Biochemist: Which surface of the target does this nanobody cover?

Structural biologist: A patch of helices and loops on a bacterial MarR-type helix-turn-helix protein, plus its C-terminal end. Every structure and effect here is a prediction, with no binding measurements behind it.

Biochemist: The target sequence is: MSPSSVKPSTARNQVNVIDLKKLDPLDDALALMYFGWRGMTRAADEYLATVGLSRVHHRILYAVLRGDGITMSDLLAILQISKQALHRPMKQLLDEGYVAVKRDPARHRFKILELTPAGRTVERIASGHERKIMARAFKKAGAGSQAAWSAVMAEAARD

The starting nanobody is: QVQLQESGGGLVQAGGSLRLSCAAAGRTSSLVEIGWFRQAPGKEREFVGTMRWSTGRTYYADSVKGRFIISRDNAKNTVYLQMNSLKPEDTAVYYCAASLWLFRTSPLVIYWGQGTQVTVSS

Predicted complex (target, then binder):
């Protein structure tokens, strides 16, 4: 546990660089969560904008593609957003032909979501951009980094 | 938080049956699947089976297909593992597990119960 390096910068202007309240050593981890997410999603978001979609749409497409018969209730649980917040982006995805609703063939009273071919294409391109960034990051960070990162992220995801 | 509590473990003869229960409590609104893992002595924890909370759809490891059945109480928040045709190889600590996603591996499991011992004698 090494404290962040506190160097006496020049005595001139020391007040300009010193926060009167010392930062917690974990503040870098908090900031890296935000900036890492931004870096991972930037190219995907640029692509999504070319088809009139945004971050929230990709979250929906991602969950539906990988969900193997996901219901609206499942989607709300995964996204942790209100039914009202889901309404407009889902309506757009349905109207523009990226998502379809069908009856679950095994449980006919349930409606499930699936991606159309156009939806699958958009999702795979967007995720492709994100996977590329993450693969490069893990490779640069070295062996074992992905396992350690996964353990940390899983612990942080607990309620 | 979500708390998971297993019960129903015990000693049973080969060929016999046993039913485990898993009660889920706390903030369960974010859960997508709930299911079972097991860990035999000296082995890694392995997937047994899971149930999609919204539809009841189940998925099982090959080693238990046809012998184990996951079901739930109509009142919600309790899941069962009915284990039939038990073999000595089924001896393990059984864990209830819950996930915010569709799990088939341990890294996606977010909540674990404390475990209940099942011992199958020959």
């Amino acid at each position: 546990m090494s404290p962040s390096s506190v160097k006496p910068s020049t005595a001139r202007n020391q007040v300009n660089v010193i926060d009167l309240k010392k930062l917690d050593p974990l503040d870098d981890a908090l900031a890296l969560m935000y900036f890492g997410w931004r870096g991972m999603t930037r190219a995907a978001d640029e692509y999504l904008a070319t088809v009139g979609l945004s971050r929230v749409h990709h979250r929906i497409l991602y969950a539906v593609l990988r969900g193997d018969g996901i219901t609206m209730s499942d989607l709300l649980a995964i996204l942790q957003i209100s039914k009202q917040a889901l309404h407009r982006p889902m309506k757009q995805l349905l109207d523009e032909g990226y998502v379809a609703v069908k009856r679950d063939p095994a449980r006919h009273r349930f409606k499930i979501l699936e991606l159309t071919p156009a939806g699958r294409t958009v999702e795979r391109i967007a995720s492709g951009h994100e996977r590329k960034i993450m693969a490069r990051a893990f490779k640069k960070a070295g062996a074992g980094s992905q396992a350690a990162w996964s353990a940390v992220m899983a612990e942080a995801a607990r309620d | 938080q979500v708390q998971l509590q297993e019960s129903g473990g015990g000693l049973v003869q080969a060929g016999g049956s046993l039913r485990l229960s898993c009660a889920a409590a706390g903030r369960t609104s974010s859960l997508v699947e709930i299911g079972w893992f097991r860990q035999a002595p000296g082995k890694e924890r392995e997937f047994v089976g899971t149930m999609r909370w919204s539809t009841g759809r189940t998925y099982y490891a090959d080693s238990v297909k046809g012998r184990f059945i996951i079901s739930r109480d109509n009142a919600k928040n309790t899941v069962y593992l009915q284990m039939n045709s038990l073999k000595p190889e089924d001896t393990a600590v059984y864990y209830c597990a819950a996930s915010l996603w569709l799990f088939r591996t341990s890294p996606l499991v977010i909540y674990w119960g404390q475990g209940t011992q099942v011992t199958v004698s020959s």

Numbering is sequential along each chain, without an antibody scheme. What do the binder mutations Ser54Asn and Ile110Gln do?

Structural biologist: They leave the prediction about level. In CDR2, Asn54 keeps serine's hydrogen bond to target Asp74 and adds Ser73. In CDR3, Gln110 trades packing against target Ala157 and Arg158 for a hydrogen bond to the Ala157 backbone. The start remains the baseline.

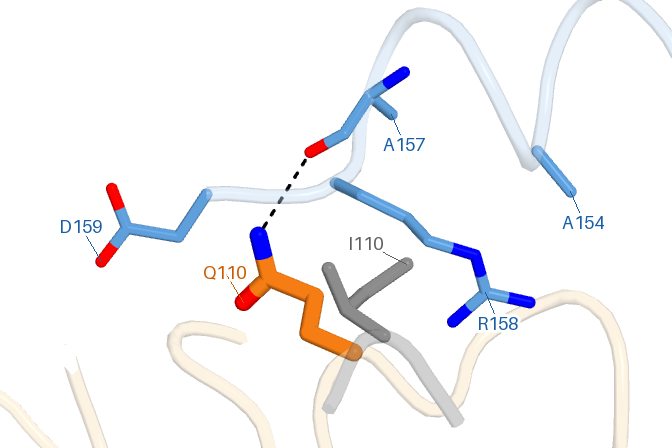
Ile110Gln beside target Ala157, Arg158 and Asp159, with the old side chain gray, the new one orange and target residues blue. The close-ups each come from a single predicted structure, whose polar contacts are dashed; the discussion ignores those that don't recur across predictions.

Biochemist: And Ser30Arg with Pro107Leu?

Structural biologist: This variant outperforms in silico and becomes the baseline. In CDR1, Ser30 hardly reaches the target, whereas the longer arginine hydrogen-bonds to its Gln80. Leu107 in CDR3, like proline, only grazes target Ala154, and now Ser150 too. The new bond may help, but neither mutation is isolated.

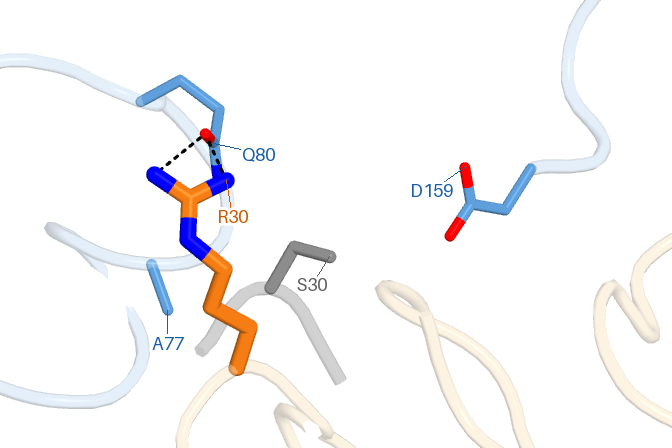
Ser30Arg with target Ala77, Gln80 and Asp159.

Biochemist: What about Leu31Met with Thr55Ile?

Structural biologist: The prediction hardly moves, so the baseline stays. Neither side chain at CDR1 position 31 holds a lasting contact. Ile55 in CDR2, branched like threonine, repeats its packing against target Phe110 and its backbone hydrogen bond to Arg107.

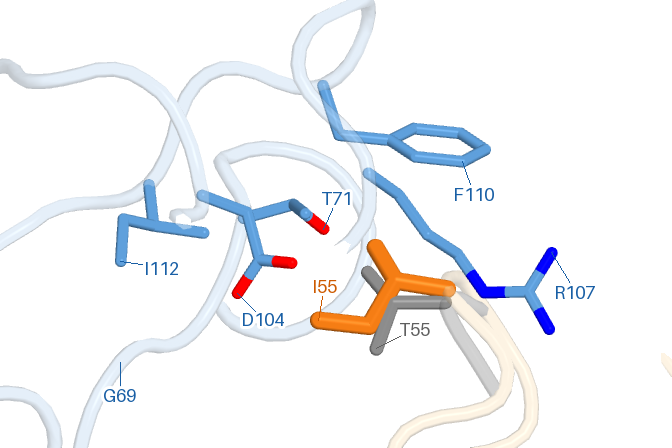
Thr55Ile near target Thr71, Arg107 and Phe110.

Biochemist: How do Arg30Leu and Ser54Phe fare?

Structural biologist: They are predicted to destabilize the complex and are dropped. The binder cannot be placed reliably, so the new contacts are unknown. Neither hydrophobic side chain could keep the old hydrogen bonds to target Gln80 and Asp74, a possible cause.

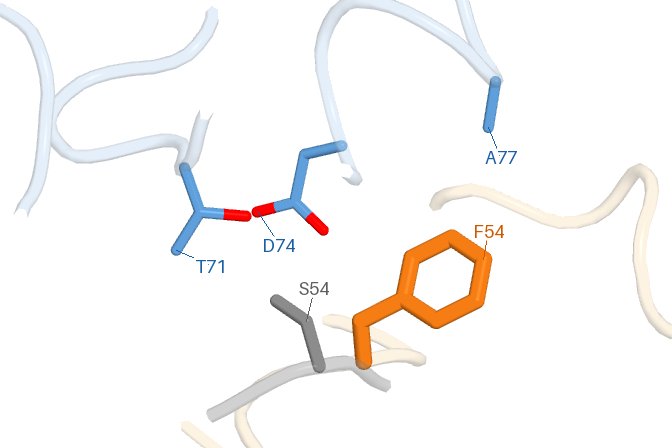
Ser54Phe with target Thr71, Asp74 and Ala77.

Biochemist: What does Thr55Trp do alone?

Structural biologist: It is predicted to stabilize the complex and joins the baseline. Tryptophan keeps the contacts with target Phe110 and Arg107, spreads over Thr71, Asp104 and Ile112, and hydrogen-bonds to Asp74. Its broad ring and NH donor probably suit this partly oily, partly acidic patch in a way that threonine and isoleucine cannot.

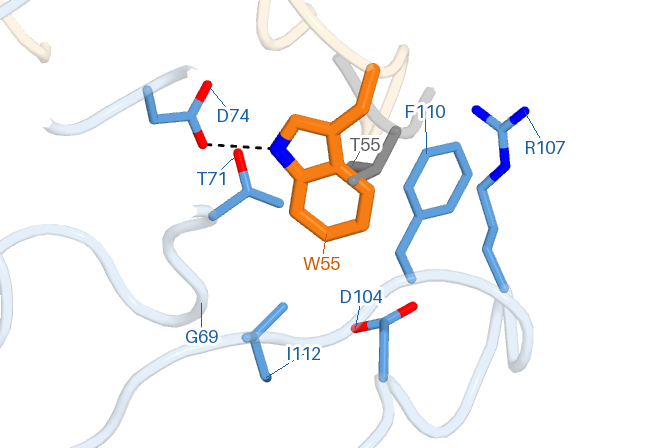
Thr55Trp among target Thr71, Asp74, Asp104, Phe110 and Ile112.

Biochemist: How about Arg30Tyr with Tyr111Val?

Structural biologist: That pair comes out behind in the prediction and is not kept. In this baseline, Arg30 bonds to target Gln80 and forms a salt bridge with Asp159, while uncharged tyrosine merely brushes Gln80. At the end of CDR3, valine loses Tyr111's light touch on target Arg158 and Asp159. Either loss could matter.

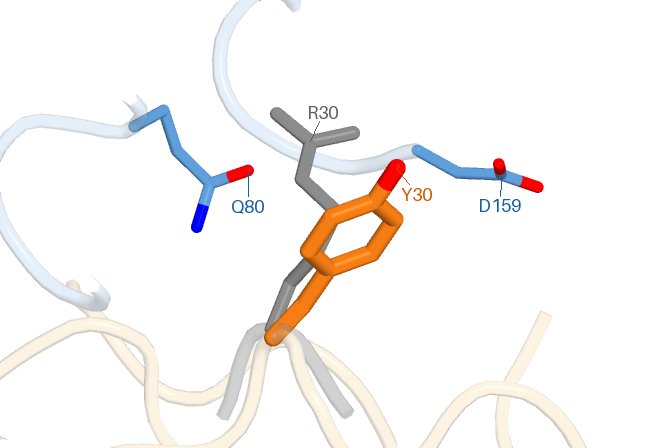
Arg30Tyr with target Gln80 and Asp159.

Biochemist: And Tyr59Ser with Ile110Trp?

Structural biologist: They underperform badly in silico, with no dependable binding arrangement, and the baseline stands. Tyr59 in CDR2 normally hydrogen-bonds to the backbone of target Asp68, and Ile110 lies against Arg158. Serine may be too short, or tryptophan too bulky.

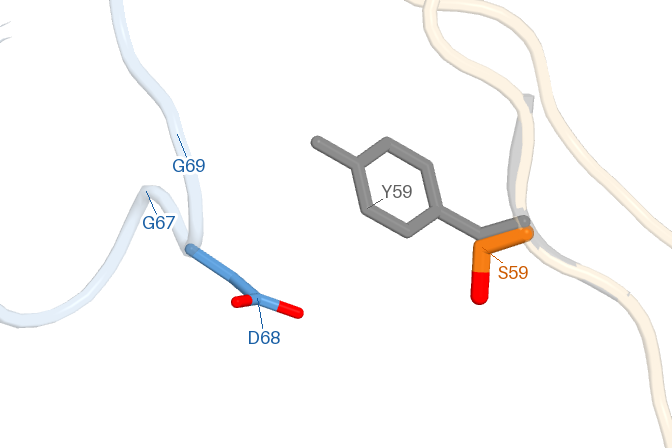
Tyr59Ser, laid onto the baseline pose, with target Gly67, Asp68 and Gly69.

Biochemist: What happens with Trp55Phe and Leu100Ile?

Structural biologist: The variant falls far behind in the prediction and is discarded. Its placement is uncertain. Phenylalanine is smaller than tryptophan and lacks the donor for target Asp74. Leu100 in CDR3 only skims target Ile78 and Asp159, but isoleucine's branching near the backbone could alter the loop.

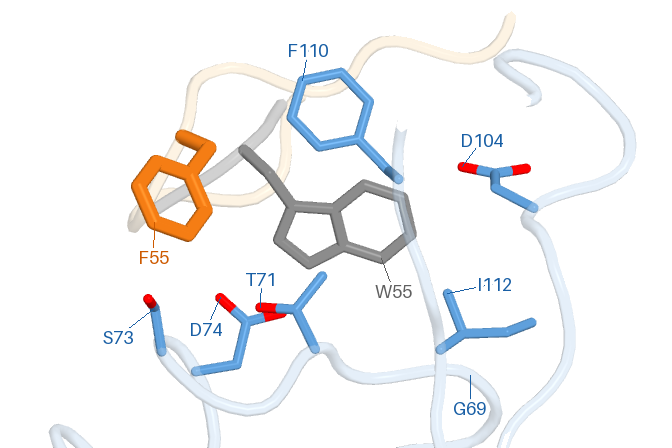
Trp55Phe near target Thr71, Asp74, Phe110 and Ile112.

Biochemist: And Tyr111Ala by itself?

Structural biologist: It is predicted to destabilize the complex, so tyrosine stays. The faint contacts with target Arg158 and Asp159 disappear, and binder Leu107 leaves target Ser150, although CDR2 gains contacts. These shifts don't fully explain the result. Perhaps the ring supports the shape of CDR3.

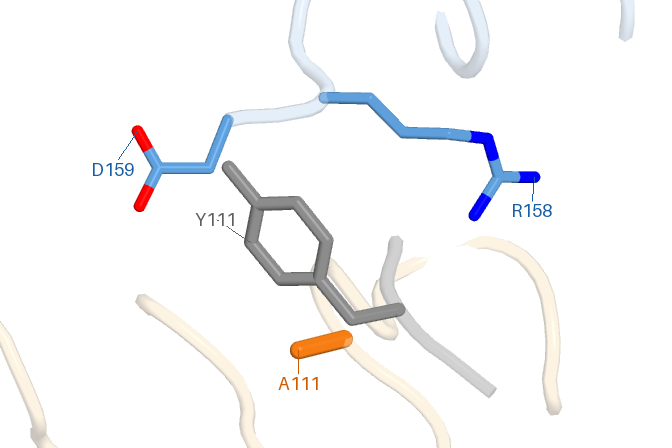
Tyr111Ala with target Arg158 and Asp159.

Biochemist: What does Tyr59Arg give?

Structural biologist: A near tie in silico, leaving the baseline unchanged. Arginine loses the hydrogen bond to the backbone of target Asp68 and stays at that residue's fringe, while binder Arg57 gains a salt bridge to it. Tyrosine's bond seems dispensable, at least with this compensation.

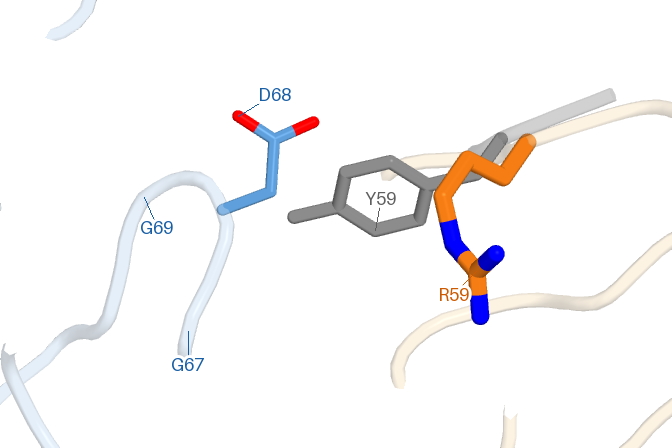
Tyr59Arg with target Gly67, Asp68 and Gly69.

Biochemist: What about Arg57Tyr with Leu100Ile?

Structural biologist: A large destabilization is predicted, and neither is kept. No trustworthy pose emerges. The change in CDR2 removes the arginine that hydrogen-bonds to the backbone of target Asp68, and a positive charge beside that acid. However, Leu100Ile recurs here, so it could be responsible.

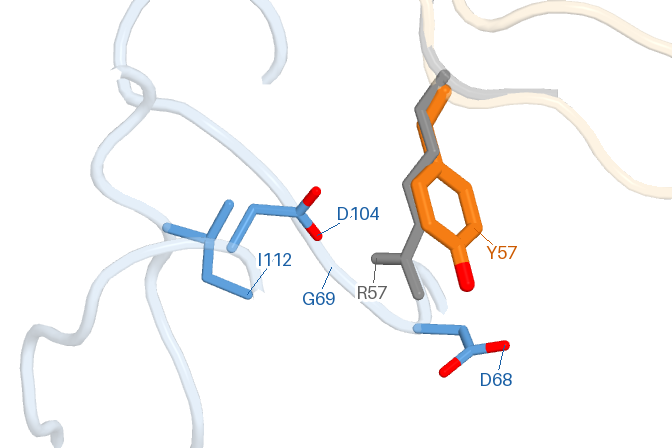
Arg57Tyr, laid onto the baseline pose, near target Asp68, Gly69 and Asp104.

Biochemist: And Trp55Lys with Leu100Phe?

Structural biologist: They come out far behind in the prediction, again without a credible pose, and are set aside. Lysine cannot reproduce the flat ring lying against target Thr71, Phe110 and Ile112, and phenylalanine may crowd the edge near Ile78. Their effects cannot be separated.

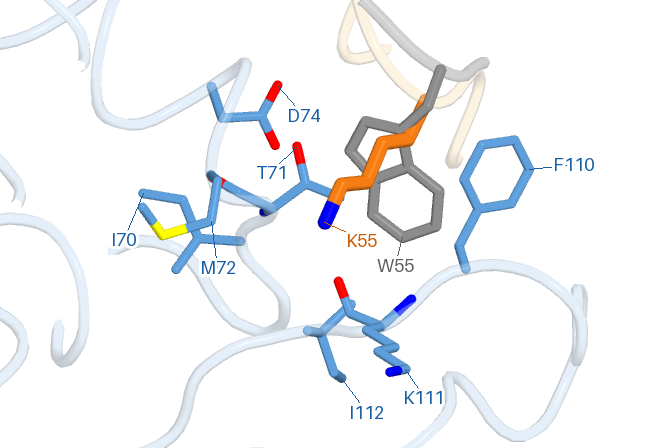
Trp55Lys, laid onto the baseline pose, near target Thr71, Asp74, Phe110 and Ile112.

Biochemist: How do Arg57Gly and Trp101Leu compare?

Structural biologist: They underperform in silico, and the baseline holds. Glycine gives up the bond to target Asp68 and just grazes Arg107. In CDR3, Trp101 covers target Tyr62, Ala63 and Ile78, whereas leucine scarcely reaches Ile78. That helical surface probably wants a broad side chain, though glycine may share the blame.

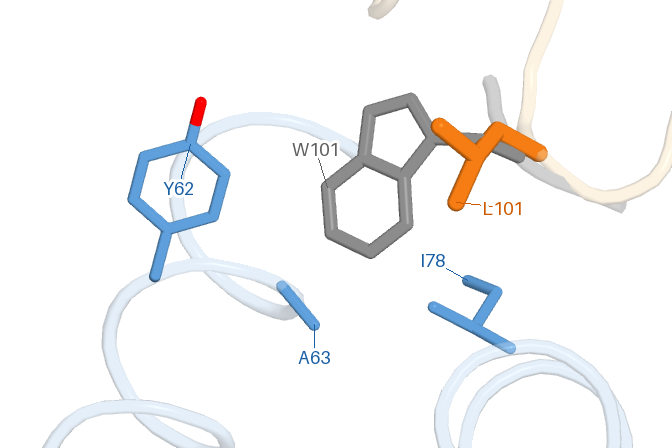
Trp101Leu with target Tyr62, Ala63 and Ile78.

Biochemist: What about Arg52Leu with Tyr111Trp?

Structural biologist: This variant trails in the prediction and is not adopted. Arg52 in CDR2 forms a salt bridge with target Asp74 and hydrogen-bonds to the Gly67 and Gly69 backbones. Leucine can do neither, and Trp111 only brushes target Arg158. Losing the arginine's network is a likely cause, though not an isolated one.

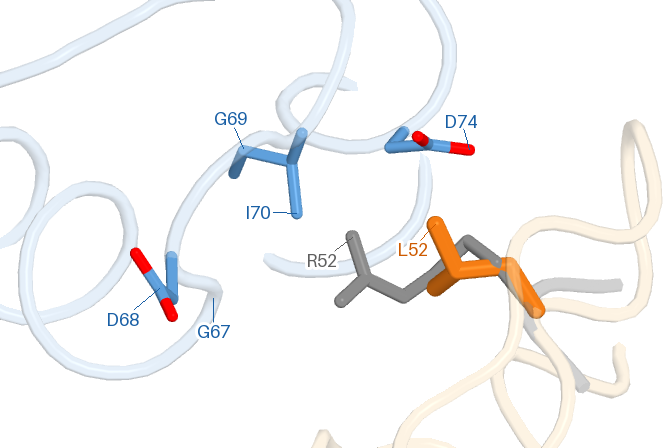
Arg52Leu with target Gly67, Gly69 and Asp74.

Biochemist: And Leu31Met with Leu100Asn?

Structural biologist: This pair outperforms by a wide margin in silico and becomes the baseline. Met31 now grazes target Ala77, and Asn100 lightly meets Ala77, Ile78 and Gln80. Binder Arg52 gains a bond to the target's Asp68 backbone and Trp55 one to Gly69, while Arg30 loses its salt bridge. The direct contacts hardly explain so large a gain. Leu31Met made no evident difference alongside Thr55Ile, which hints that small, polar Asn100 helps the loops settle, but no variant tests it alone.

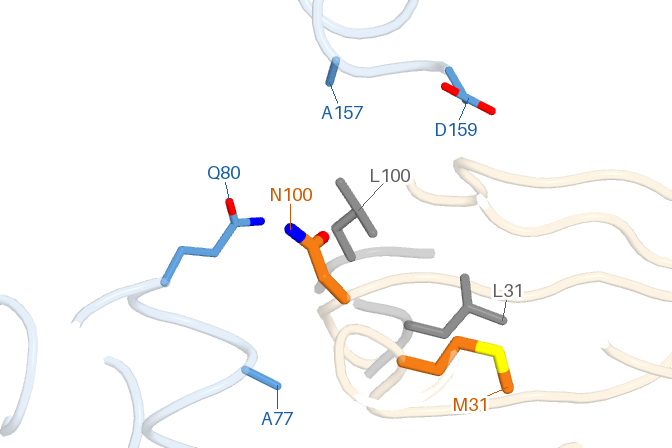
Leu100Asn and Leu31Met with target Ala77, Gln80, Ala157 and Asp159.

Biochemist: Which design is best overall?

Structural biologist: That last variant, carrying Ser30Arg, Leu31Met, Thr55Trp, Leu100Asn and Pro107Leu. It comes out far ahead of the start, with a confidently predicted interface.

Its sequence is: QVQLQESGGGLVQAGGSLRLSCAAAGRTSRMVEIGWFRQAPGKEREFVGTMRWSWGRTYYADSVKGRFIISRDNAKNTVYLQMNSLKPEDTAVYYCAASNWLFRTSLLVIYWGQGTQVTVSS

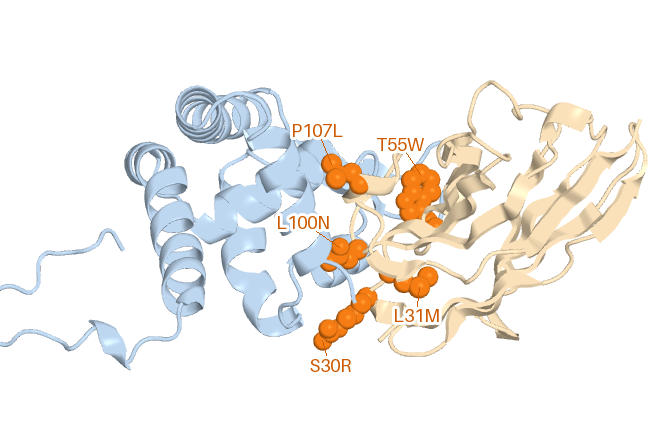
The final complex, with the target pale blue, the binder pale orange and side chains that differ from the start as orange spheres.

Biochemist: So what does this target want from a binder?

Structural biologist: The predictions favor hydrogen-bond donors and positive charge facing the target's acidic loop and helix: binder Arg52 and Ser54 at Asp74, and Arg57 at Asp68. They also favor broad rings, with Trp55 over target Thr71, Phe110 and Ile112, and Trp101 over Ala63, Arg66 and Ile78. Binder Val32 and Leu102 add hydrophobic packing, while Leu107 and residues 109 to 111 hold the target's C-terminal end.

With less certainty, they favor arginine at binder position 30 and asparagine at 100, and tolerate arginine at 59. Avoid trimming Tyr111 to alanine. On evidence from paired mutations, also be wary of replacing either interface tryptophan, removing Arg52 or Arg57, or putting isoleucine or phenylalanine at 100.